# Substitutions in a minibinder against an SMI1/KNR4 family protein

The target is an SMI1/KNR4 family protein from an unclassified Curtobacterium.

Target sequence: MPLTDAELETLFRDAELPAREEFKALTASLAQKYPYEVGRTRIVFHRGDDVLKVPLTDEGLHGSSWEAEWSERYGKTGFIPIADSSIEYIDDLPVLRMERVQMIAGDQWKTLPAWIGSVDCMQVGYTAAGELVAFDL

Starting binder: QEQEKRVYKKQLKVLGKIPKEPFEKILKNFDEDTADYLRDLRRKVINGEVEYFSEEQIEKAKRYLAKFFRVFIRAAKYGKYGIDREFLDRVLQ

This is the structural model for those sequences.
């Protein structure tokens, strides 16, 4: 669903975001191609087998860098398993690419291990391989 | 499950490796009862006493570890209490 210029201005209100106009242009381009969901600090595009997270704020950019670094260093074998994530450069802009995870539904919450409480807002899901992982640290 | 057991063991190991000063700073985010439990748990990890935990003690420890590591991860993300990249490499190895 395309984003209007007014909607893009509303989304990109953080003056502290480096390369804000470039991220805005990239977001407009991706919104023509992919379905998306707007979060507080990032916009998430569903690209098929993965997702792309474009920062809307400087906090979002930092969060993407943090998640990519954590994934590279510790991955699914760390003390909190996380979805595979990396920085992909699109139009020379750092965008977080993350593997697709299935959302937790209904009674599945009752069977989840206690460690999901280590994840802010319990943002966990199942990978295609069936592994439970965190996806928003 | 195998993942849950692995996570539990790693969280206990990390808890024991965190130096006392940053550990106590993290504990300031909790009420005194929770902080006391976590101090006792850390001591038991260091002393090897967790090997003798009952199933009930393990399940309780898992819940308190979750509370602790939620704060720890946030502190690490924002570099609080001296928890930077070098710190993480040291305690998570």
């Amino acid at each position: 669903m395309p984003l209007t210029d007014a909607e893009l201005e509303t989304l990109f209100r953080d003056a502290e975001l480096p390369a804000r106009e470039e991220f805005k242009a990239l977001t407009a381009s991706l919104a023509q191609k992919y379905p998306y969901e707007v979060g507080r600090t990032r916009i998430v595009f569903h690209r098929g087998d993965d997702v792309l997270k474009v920062p809307l704020t400087d906090e979002g950019l930092h969060g993407s860098s943090w998640e990519a670094e954590w994934s590279e260093r510790y991955g699914k074998t760390g003390f909190i398993p996380i979805a595979d994530s990396s920085i992909e450069y699109i139009d020379d802009l750092p965008v977080l690419r993350m593997e697709r995870v299935q959302m937790i539904a209904g009674d599945q919450w009752k069977t989840l291990p206690a460690w999901i409480g280590s994840v802010d807002c319990m943002q966990v899901g199942y990978t295609a391989a069936g592994e439970l992982v965190a996806f928003d640290l | 499950q195998e993942q849950e057991k692995r996570v539990y063991k790693k969280q206990l190991k990390v808890l024991g490796k965190i130096p006392k000063e940053p550990f106590e700073k993290i504990l300031k985010n909790f009420d005194e009862d929770t902080a006391d439990y976590l101090r006792d748990l850390r001591r038991k990890v260091i002393n090897g006493e967790v090997e003798y935990f009952s199933e009930e003690q393990i399940e309780k420890a898992k819940r308190y570890l979750a509370k602790f590591f939620r704060v720890f991860i946030r502190a690490a993300k924002y570099g609080k209490y001296g928890i930077d990249r070098e710190f993480l490499d040291r305690v998570l190895q």

All structures and outcomes here are computed predictions, with no confirmation by experiment.

## Variant 1: Gln3Leu/Lys10Arg/Ala66Gln

In the starting binder, our first template, Gln3 hydrogen-bonds to target Trp115 and the Leu132 backbone. Lys10 bonds to the backbone of target Thr77, and Ala66 rests on target Gly117. In this variant, the predicted interaction is greatly weakened, so the template is kept.

Leu3 touches target Pro81 but cannot make glutamine's hydrogen bonds, and Arg10 loses the bond to target Thr77. Gln66 retains alanine's contacts, which points to the lost polar interactions as a likely cause.

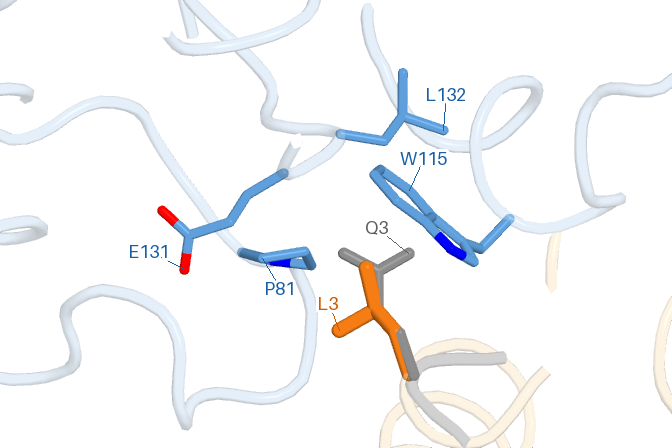
Gln3Leu, with the old side chain gray, the new one orange, and target Pro81, Trp115, Glu131 and Leu132 blue. The close-ups each come from a single predicted structure, whose polar contacts are dashed; the text goes by what most predictions agree on, which may be fewer bonds.

## Variant 2: Arg85Ile/Leu92Met

On binder helix 5, Arg85 forms a salt bridge with target Glu69 but lies near the like-charged target Arg73. Leu92 contacts target Tyr74 and Phe79. The binder bearing both substitutions is predicted to engage the target more tightly, and becomes the template.

Ile85 lies against target Glu69 and Arg73, while Met92 extends its contacts to target Gly78. Relief of repulsion, fuller packing or both may account for the gain.

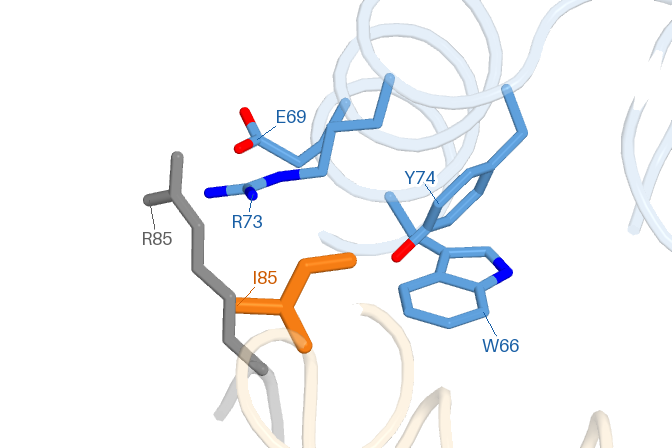
Arg85Ile beside target Trp66, Glu69, Arg73 and Tyr74.

## Variant 3: Glu4His/Lys77Thr

Binder Glu4 touches target Pro113, and Lys77 lies along target His62 and Trp66. The computed outcome is a loss of binding, and the template stands.

His4 keeps the proline contact. Thr77 gains a hydrogen bond to target Trp66 but gives up packing against His62. Binder Gln3 also parts from target Trp115, and these losses may outweigh the new bond.

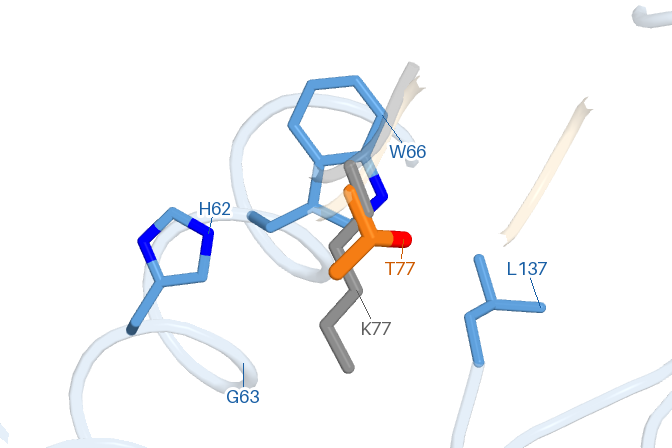
Lys77Thr with target His62, Gly63, Trp66 and Leu137.

## Variant 4: Lys62Asn/Phe69Pro/Leu88Phe

Binder Lys62 grazes target Ala114, Phe69 meets target Phe79, and Leu88 sits among target Trp66, Trp70 and Tyr74. These substitutions are expected to impair binding severely and are discarded.

No reliable bound arrangement emerges, so the new contacts are unknown. Proline lacks a backbone amide hydrogen and may disrupt binder helix 4, although the bulkier Phe88 could also contribute.

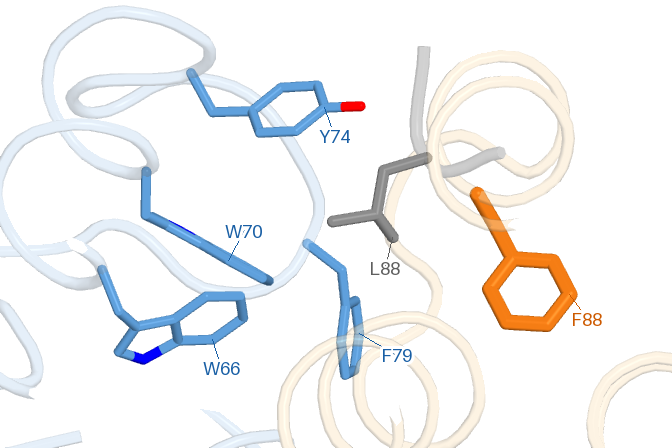
Leu88Phe with target Trp66, Trp70, Tyr74 and Phe79.

## Variant 5: Asp36Asn/Gln93Asn

Neither Asp36, in binder helix 3, nor the binder's terminal Gln93 touches the target consistently. Once both are replaced, the modelled interaction is essentially preserved, and the template is unchanged.

The asparagines form no lasting contacts either, which probably explains the neutral result.

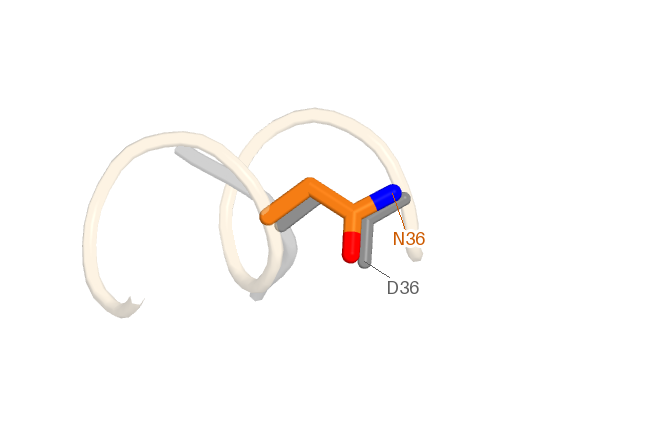
Asp36Asn, with no target residue near enough to be drawn.

## Variant 6: Leu38Ile/Ile85Arg/Gln93Asn

Binder Ile85 rests on target Glu69 and Arg73, whereas Leu38 and Gln93 have no regular target partner. In this variant, the predicted interaction is weakened, and nothing is carried forward.

The restored Arg85 approaches target Arg73 without regaining its salt bridge to target Glu69, and binder Leu88 leaves target Tyr74. Uncompensated repulsion is a plausible cause, though an indirect effect of Leu38Ile cannot be excluded.

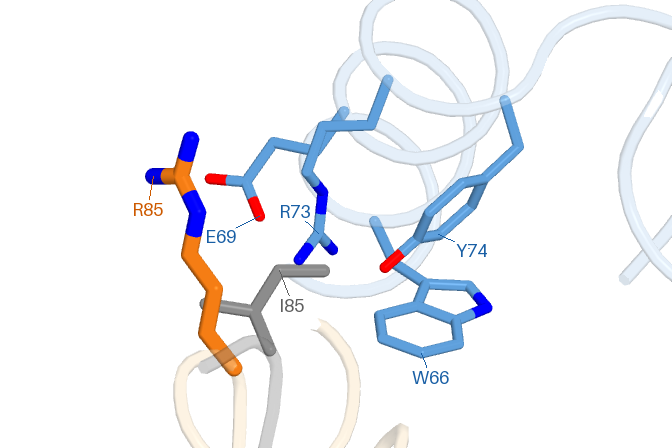
Ile85Arg beside target Trp66, Glu69, Arg73 and Tyr74.

## Variant 7: Ile46Lys/Ile85Arg/Met92Ile

Binder Ile46, in helix 3, makes no stable target contact. Ile85 touches target Glu69 and Arg73, and Met92 covers target Tyr74, Gly78 and Phe79. The binder bearing these substitutions is predicted to engage the target more tightly than the template does, and replaces it.

Ile92 fits against target Trp70, Tyr74, Thr77 and Phe79, while Lys46 stays out of contact. This time Arg85 pairs with target Glu69 and makes a backbone hydrogen bond with target Tyr74. Since arginine also appears in variant 6, its value seems to depend on context. Branched Ile92 may seat helix 5 more favorably, but its effect is not isolated.

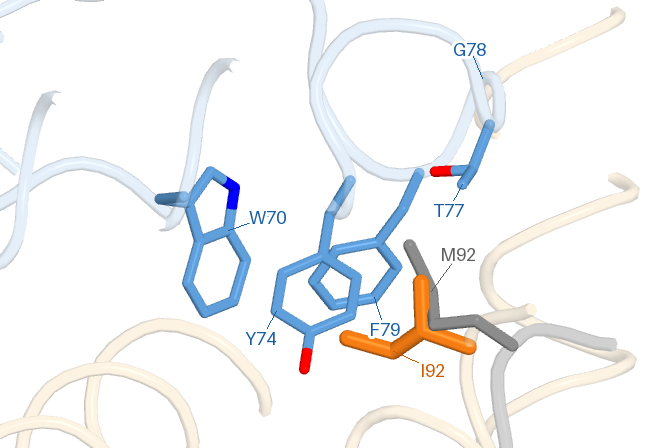
Met92Ile among target Trp70, Tyr74, Thr77, Gly78 and Phe79.

## Variant 8: Ala66Val/Tyr78Phe

On binder helix 4, Ala66 sits against target Gly117, and Tyr78 brushes target Glu59. The predicted outcome is a loss of binding, so the pair is dropped.

Val66 adds contact with target Ala114 and a backbone hydrogen bond with Ser118. However, binder Gln11 loses its own bond to that serine, and Phe78, lacking a hydroxyl, finds no steady partner. Either loss could offset the added packing.

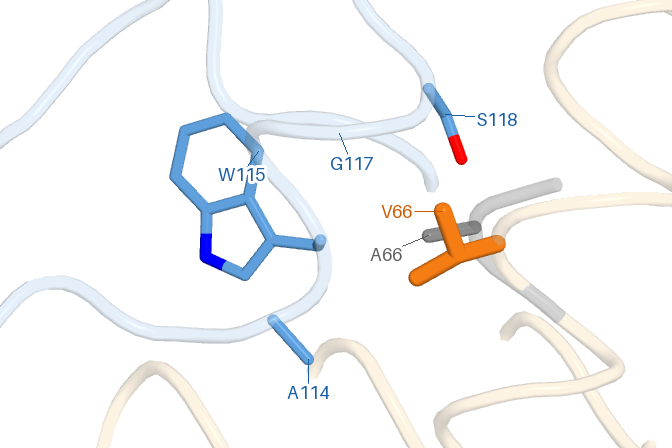
Ala66Val near target Ala114, Trp115, Gly117 and Ser118.

## Variant 9: Ala66Asp/Asp89Ile/Ile92Val

Binder Ala66 contacts target Gly117, Asp89 bonds to target Arg73 and Tyr74, and Ile92 reaches the aromatic patch around target Trp70. Together, the substitutions are expected to impair binding greatly, leaving the template in place.

Ile89 still touches both partners but forms neither the salt bridge nor the hydrogen bond. The shorter Val92 misses target Trp70, and Asp66 puts a charge against target Gly117. Each change could plausibly be costly.

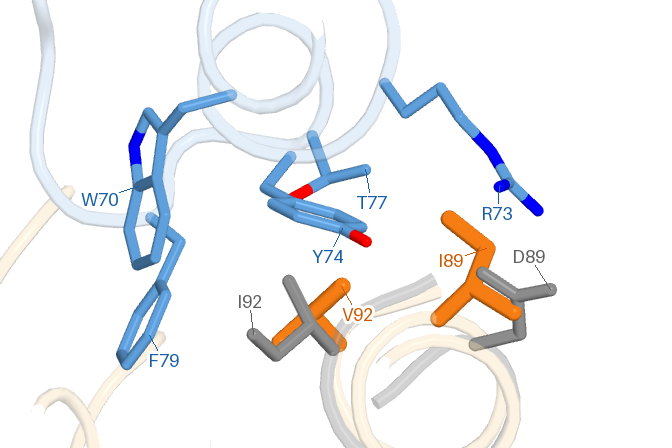
Ile92Val and Asp89Ile with target Trp70, Arg73, Tyr74, Thr77 and Phe79.

## Variant 10: Phe69Asp/Leu88Glu

Binder Phe69 leans on target Phe79, and Leu88 on target Trp70 and Tyr74. Once both become acidic, the modelled interaction is badly undermined, and the variant is set aside.

Asp69 remains against target Phe79, and Glu88 touches target Trp70 while forming a salt bridge with Arg73. That bridge probably cannot repay the cost of stripping water from carboxylates beside aromatic rings.

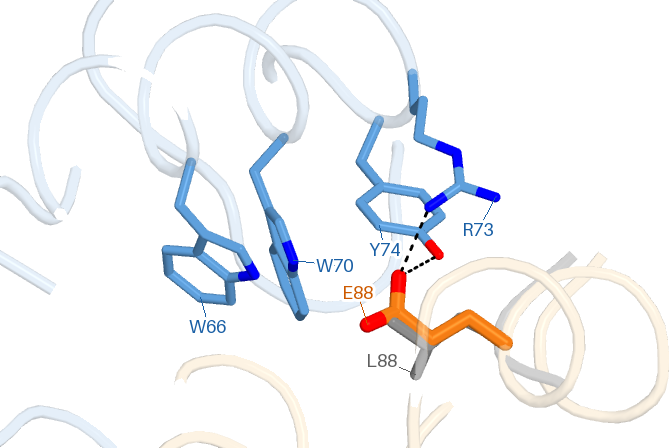
Leu88Glu with target Trp66, Trp70, Arg73 and Tyr74.

## Variant 11: Gln3Asn/Leu65Ile

Binder Gln3 contacts target Pro81 and hydrogen-bonds to Trp115 and the Leu132 backbone. Binder Leu65 only skims target Ser118. In this variant, the predicted interaction is weakened, so the template remains.

Ile65 is as marginal as leucine, but Asn3 scarcely reaches glutamine's former partners. Asparagine offers the same amide on a chain one methylene shorter, suggesting that reach matters here.

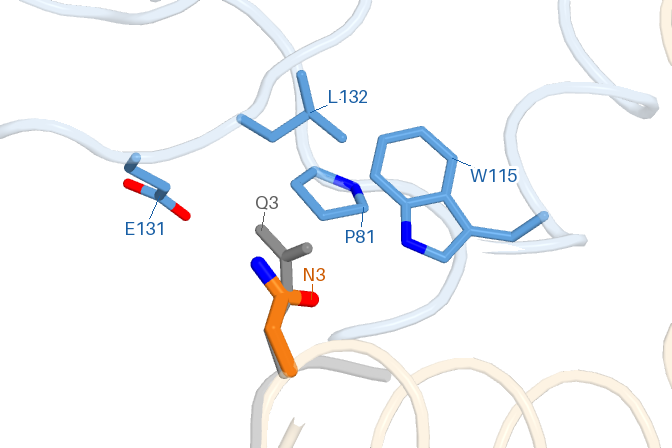
Gln3Asn near target Pro81, Trp115, Glu131 and Leu132.

## Variant 12: Tyr78Asn/Ile92Asp

Binder Tyr78 lightly touches target Glu59, while Ile92 nestles among target Trp70, Tyr74, Thr77 and Phe79. The binder bearing this pair is predicted to engage the target far less tightly than the template does, and is not kept.

Of those partners, Asp92 retains only target Tyr74, and Asn78 holds none. A small, charged side chain is probably ill suited to the largely hydrophobic site that isoleucine fills.

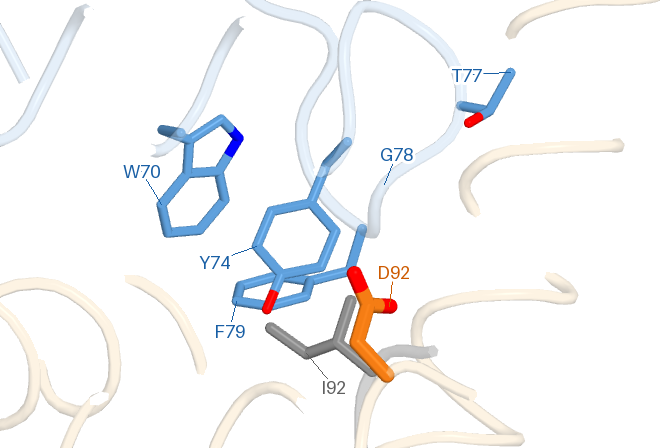
Ile92Asp among target Trp70, Tyr74, Thr77, Gly78 and Phe79.

## Variant 13: Gln11His/Val14Leu/Ala76Ile

Binder Gln11 hydrogen-bonds to target Ser118 and the Phe79 backbone. Binder Val14 also touches that phenylalanine, and Ala76 meets target Trp66. The computed outcome is a large loss of binding, and the template stands.

His11 keeps the backbone bond but loses the one to serine, Leu14 stays on target Phe79, and Ile76 extends to target Trp70. Binder Ile92 meanwhile leaves target Trp70 and Thr77, so the added bulk may displace existing packing.

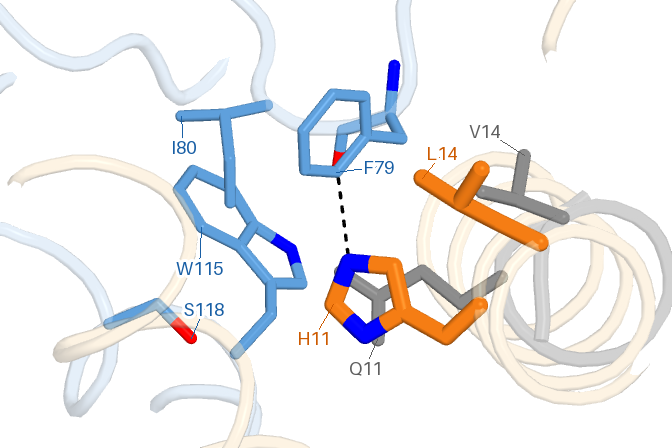
Gln11His and Val14Leu with target Phe79, Ile80, Trp115 and Ser118.

## Variant 14: Gln11Ala/Leu65Gln/Arg70Ile

Binder Gln11 bonds to target Phe79 and Ser118, Leu65 grazes that serine, and Arg70 forms a salt bridge with target Asp120. The combination is expected to impair binding sharply and is discarded.

Ala11 still touches target Phe79 and Ile70 target Ser118, but the hydrogen bonds and salt bridge are gone. Gln65 remains peripheral. Nonpolar contact seems a poor replacement for these polar links.

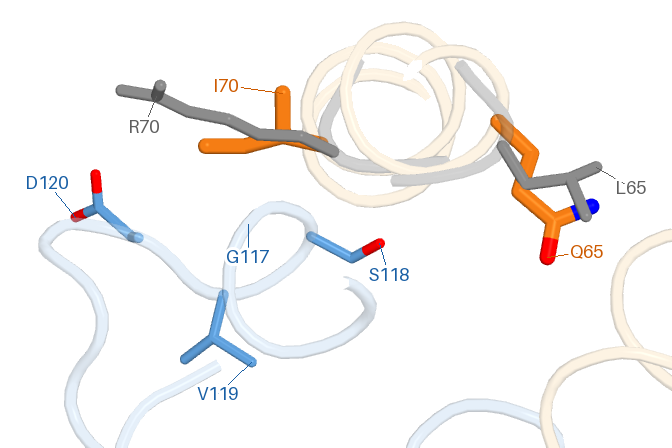
Arg70Ile and Leu65Gln beside target Gly117, Ser118, Val119 and Asp120.

## Variant 15: Lys10Asp/Ala76Met/Leu88Ile

Binder Lys10 lies along the target loop from Thr77 to Phe79, Ala76 touches target Trp66, and Leu88 contacts target Trp70 and Tyr74. Once these substitutions are made, the predicted interaction is strongly undermined, so none is adopted.

Asp10 falls short of target Thr77, and Ile88 only brushes target Tyr74. Met76 spreads onto target Trp70 and Phe79 as binder Ile92 loses that tryptophan. This echoes variant 13 and suggests crowding by a larger residue at binder position 76.

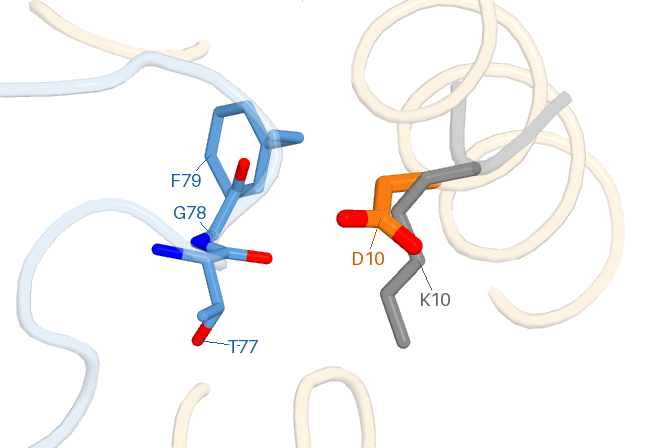
Lys10Asp beside target Thr77, Gly78 and Phe79.

## Variant 16: Glu4Asn/Arg85Lys/Leu88Lys

Binder Glu4 touches target Pro113, Arg85 pairs with target Glu69, and Leu88 lies on target Trp70 and Tyr74. In this variant, the modelled interaction is much weakened, and the template is retained.

Asn4 gains a hydrogen bond to target Trp115 while binder Gln3 loses its own. Lys85 sits near target Arg73 without a salt bridge, and Lys88 shifts to target Trp66. Repulsion and poorer hydrophobic packing probably both contribute.

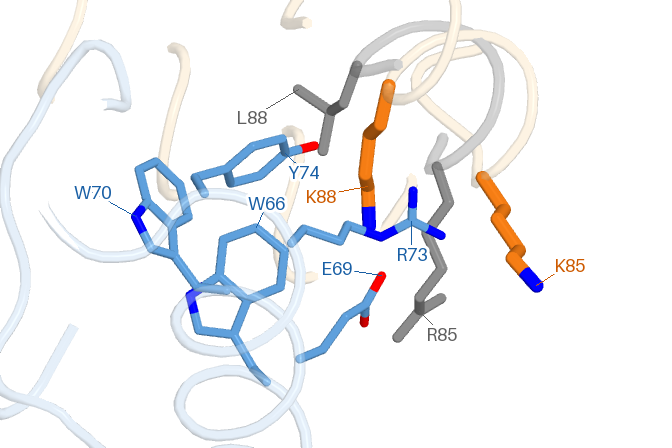
Arg85Lys and Leu88Lys with target Trp66, Glu69, Trp70, Arg73 and Tyr74.

## Variant 17: Leu65Gln/Phe69Pro/Ile92Leu

Binder Leu65 skims target Ser118, Phe69 contacts target Phe79, and Ile92 occupies the aromatic patch. The binder bearing these substitutions is predicted to engage the target far less tightly, and is dropped.

Its placement is too uncertain to assign contacts. Variant 4 shares Phe69Pro and behaves alike, making helix disruption the leading explanation. Leu92 cannot be judged separately.

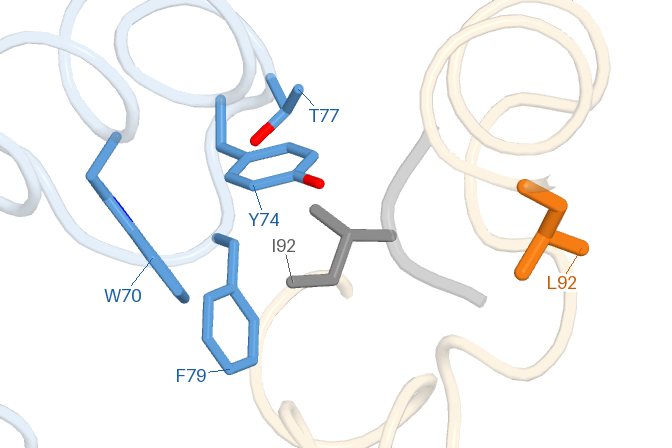
Ile92Leu, with the variant laid onto the template's pose, near target Trp70, Tyr74, Thr77 and Phe79.

## Variant 18: Gln3Ser/Arg85Lys

Binder Gln3 bonds to target Trp115 and Leu132, and Arg85 to target Glu69 and Tyr74. The predicted outcome is a large loss of binding, leaving the template unchanged.

Ser3 makes no lasting contact, consistent with a need for reach. Lys85 preserves the salt bridge but lacks the backbone bond with target Tyr74, so both substitutions may share responsibility.

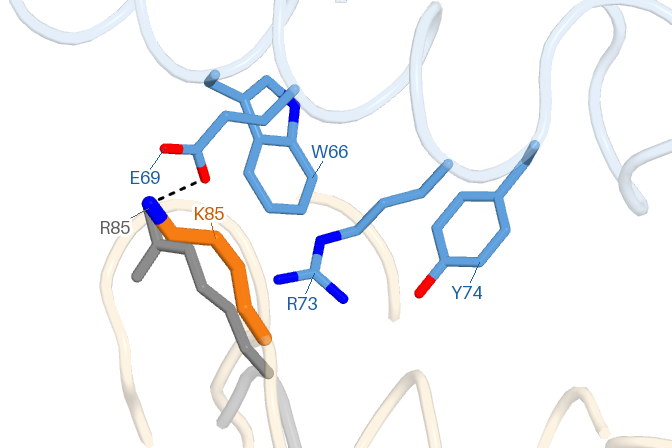
Arg85Lys beside target Trp66, Glu69, Arg73 and Tyr74.

## The resulting design: Ile46Lys/Leu92Ile

Variant 7 is the best design overall, with a confidently modelled interface and far better predicted binding than the starting binder. Because position 85 returns to arginine, only Ile46Lys and Leu92Ile distinguish it from the start.

Final binder: QEQEKRVYKKQLKVLGKIPKEPFEKILKNFDEDTADYLRDLRRKVKNGEVEYFSEEQIEKAKRYLAKFFRVFIRAAKYGKYGIDREFLDRVIQ

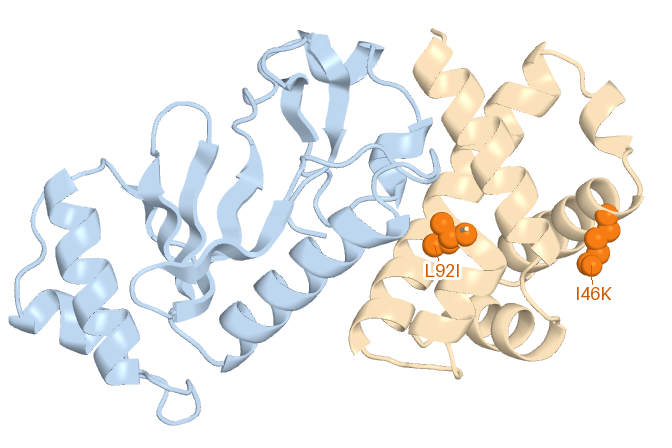
The final complex, with the target pale blue, the binder pale orange, and side chains that differ from the start as orange spheres.

The predictions favor hydrophobic cover for the target's aromatic residues. Binder Val14, Phe69, Phe72 and Ile73 surround target Phe79, a small Ala76 meets target Trp66, and Leu88 and Ile92 cover target Trp70 and Tyr74.

Around this core, they favor polar side chains of suitable length and charge. Binder Gln3 reaches target Trp115 and Leu132, Gln11 links target Phe79 and Ser118, and Lys10 lines the target loop at Thr77. Binder Arg70 and Arg74 pair with target Asp120, Asp89 with target Arg73, and Arg85, where its surroundings allow, with target Glu69.

The predictions disfavor shorter or nonpolar replacements for these glutamines, charge at binder positions 69, 88 and 92, bulk at 76, and proline in helix 4. These preferences are inferred from combined substitutions, in which a new contact often fails to make up for established ones that are lost.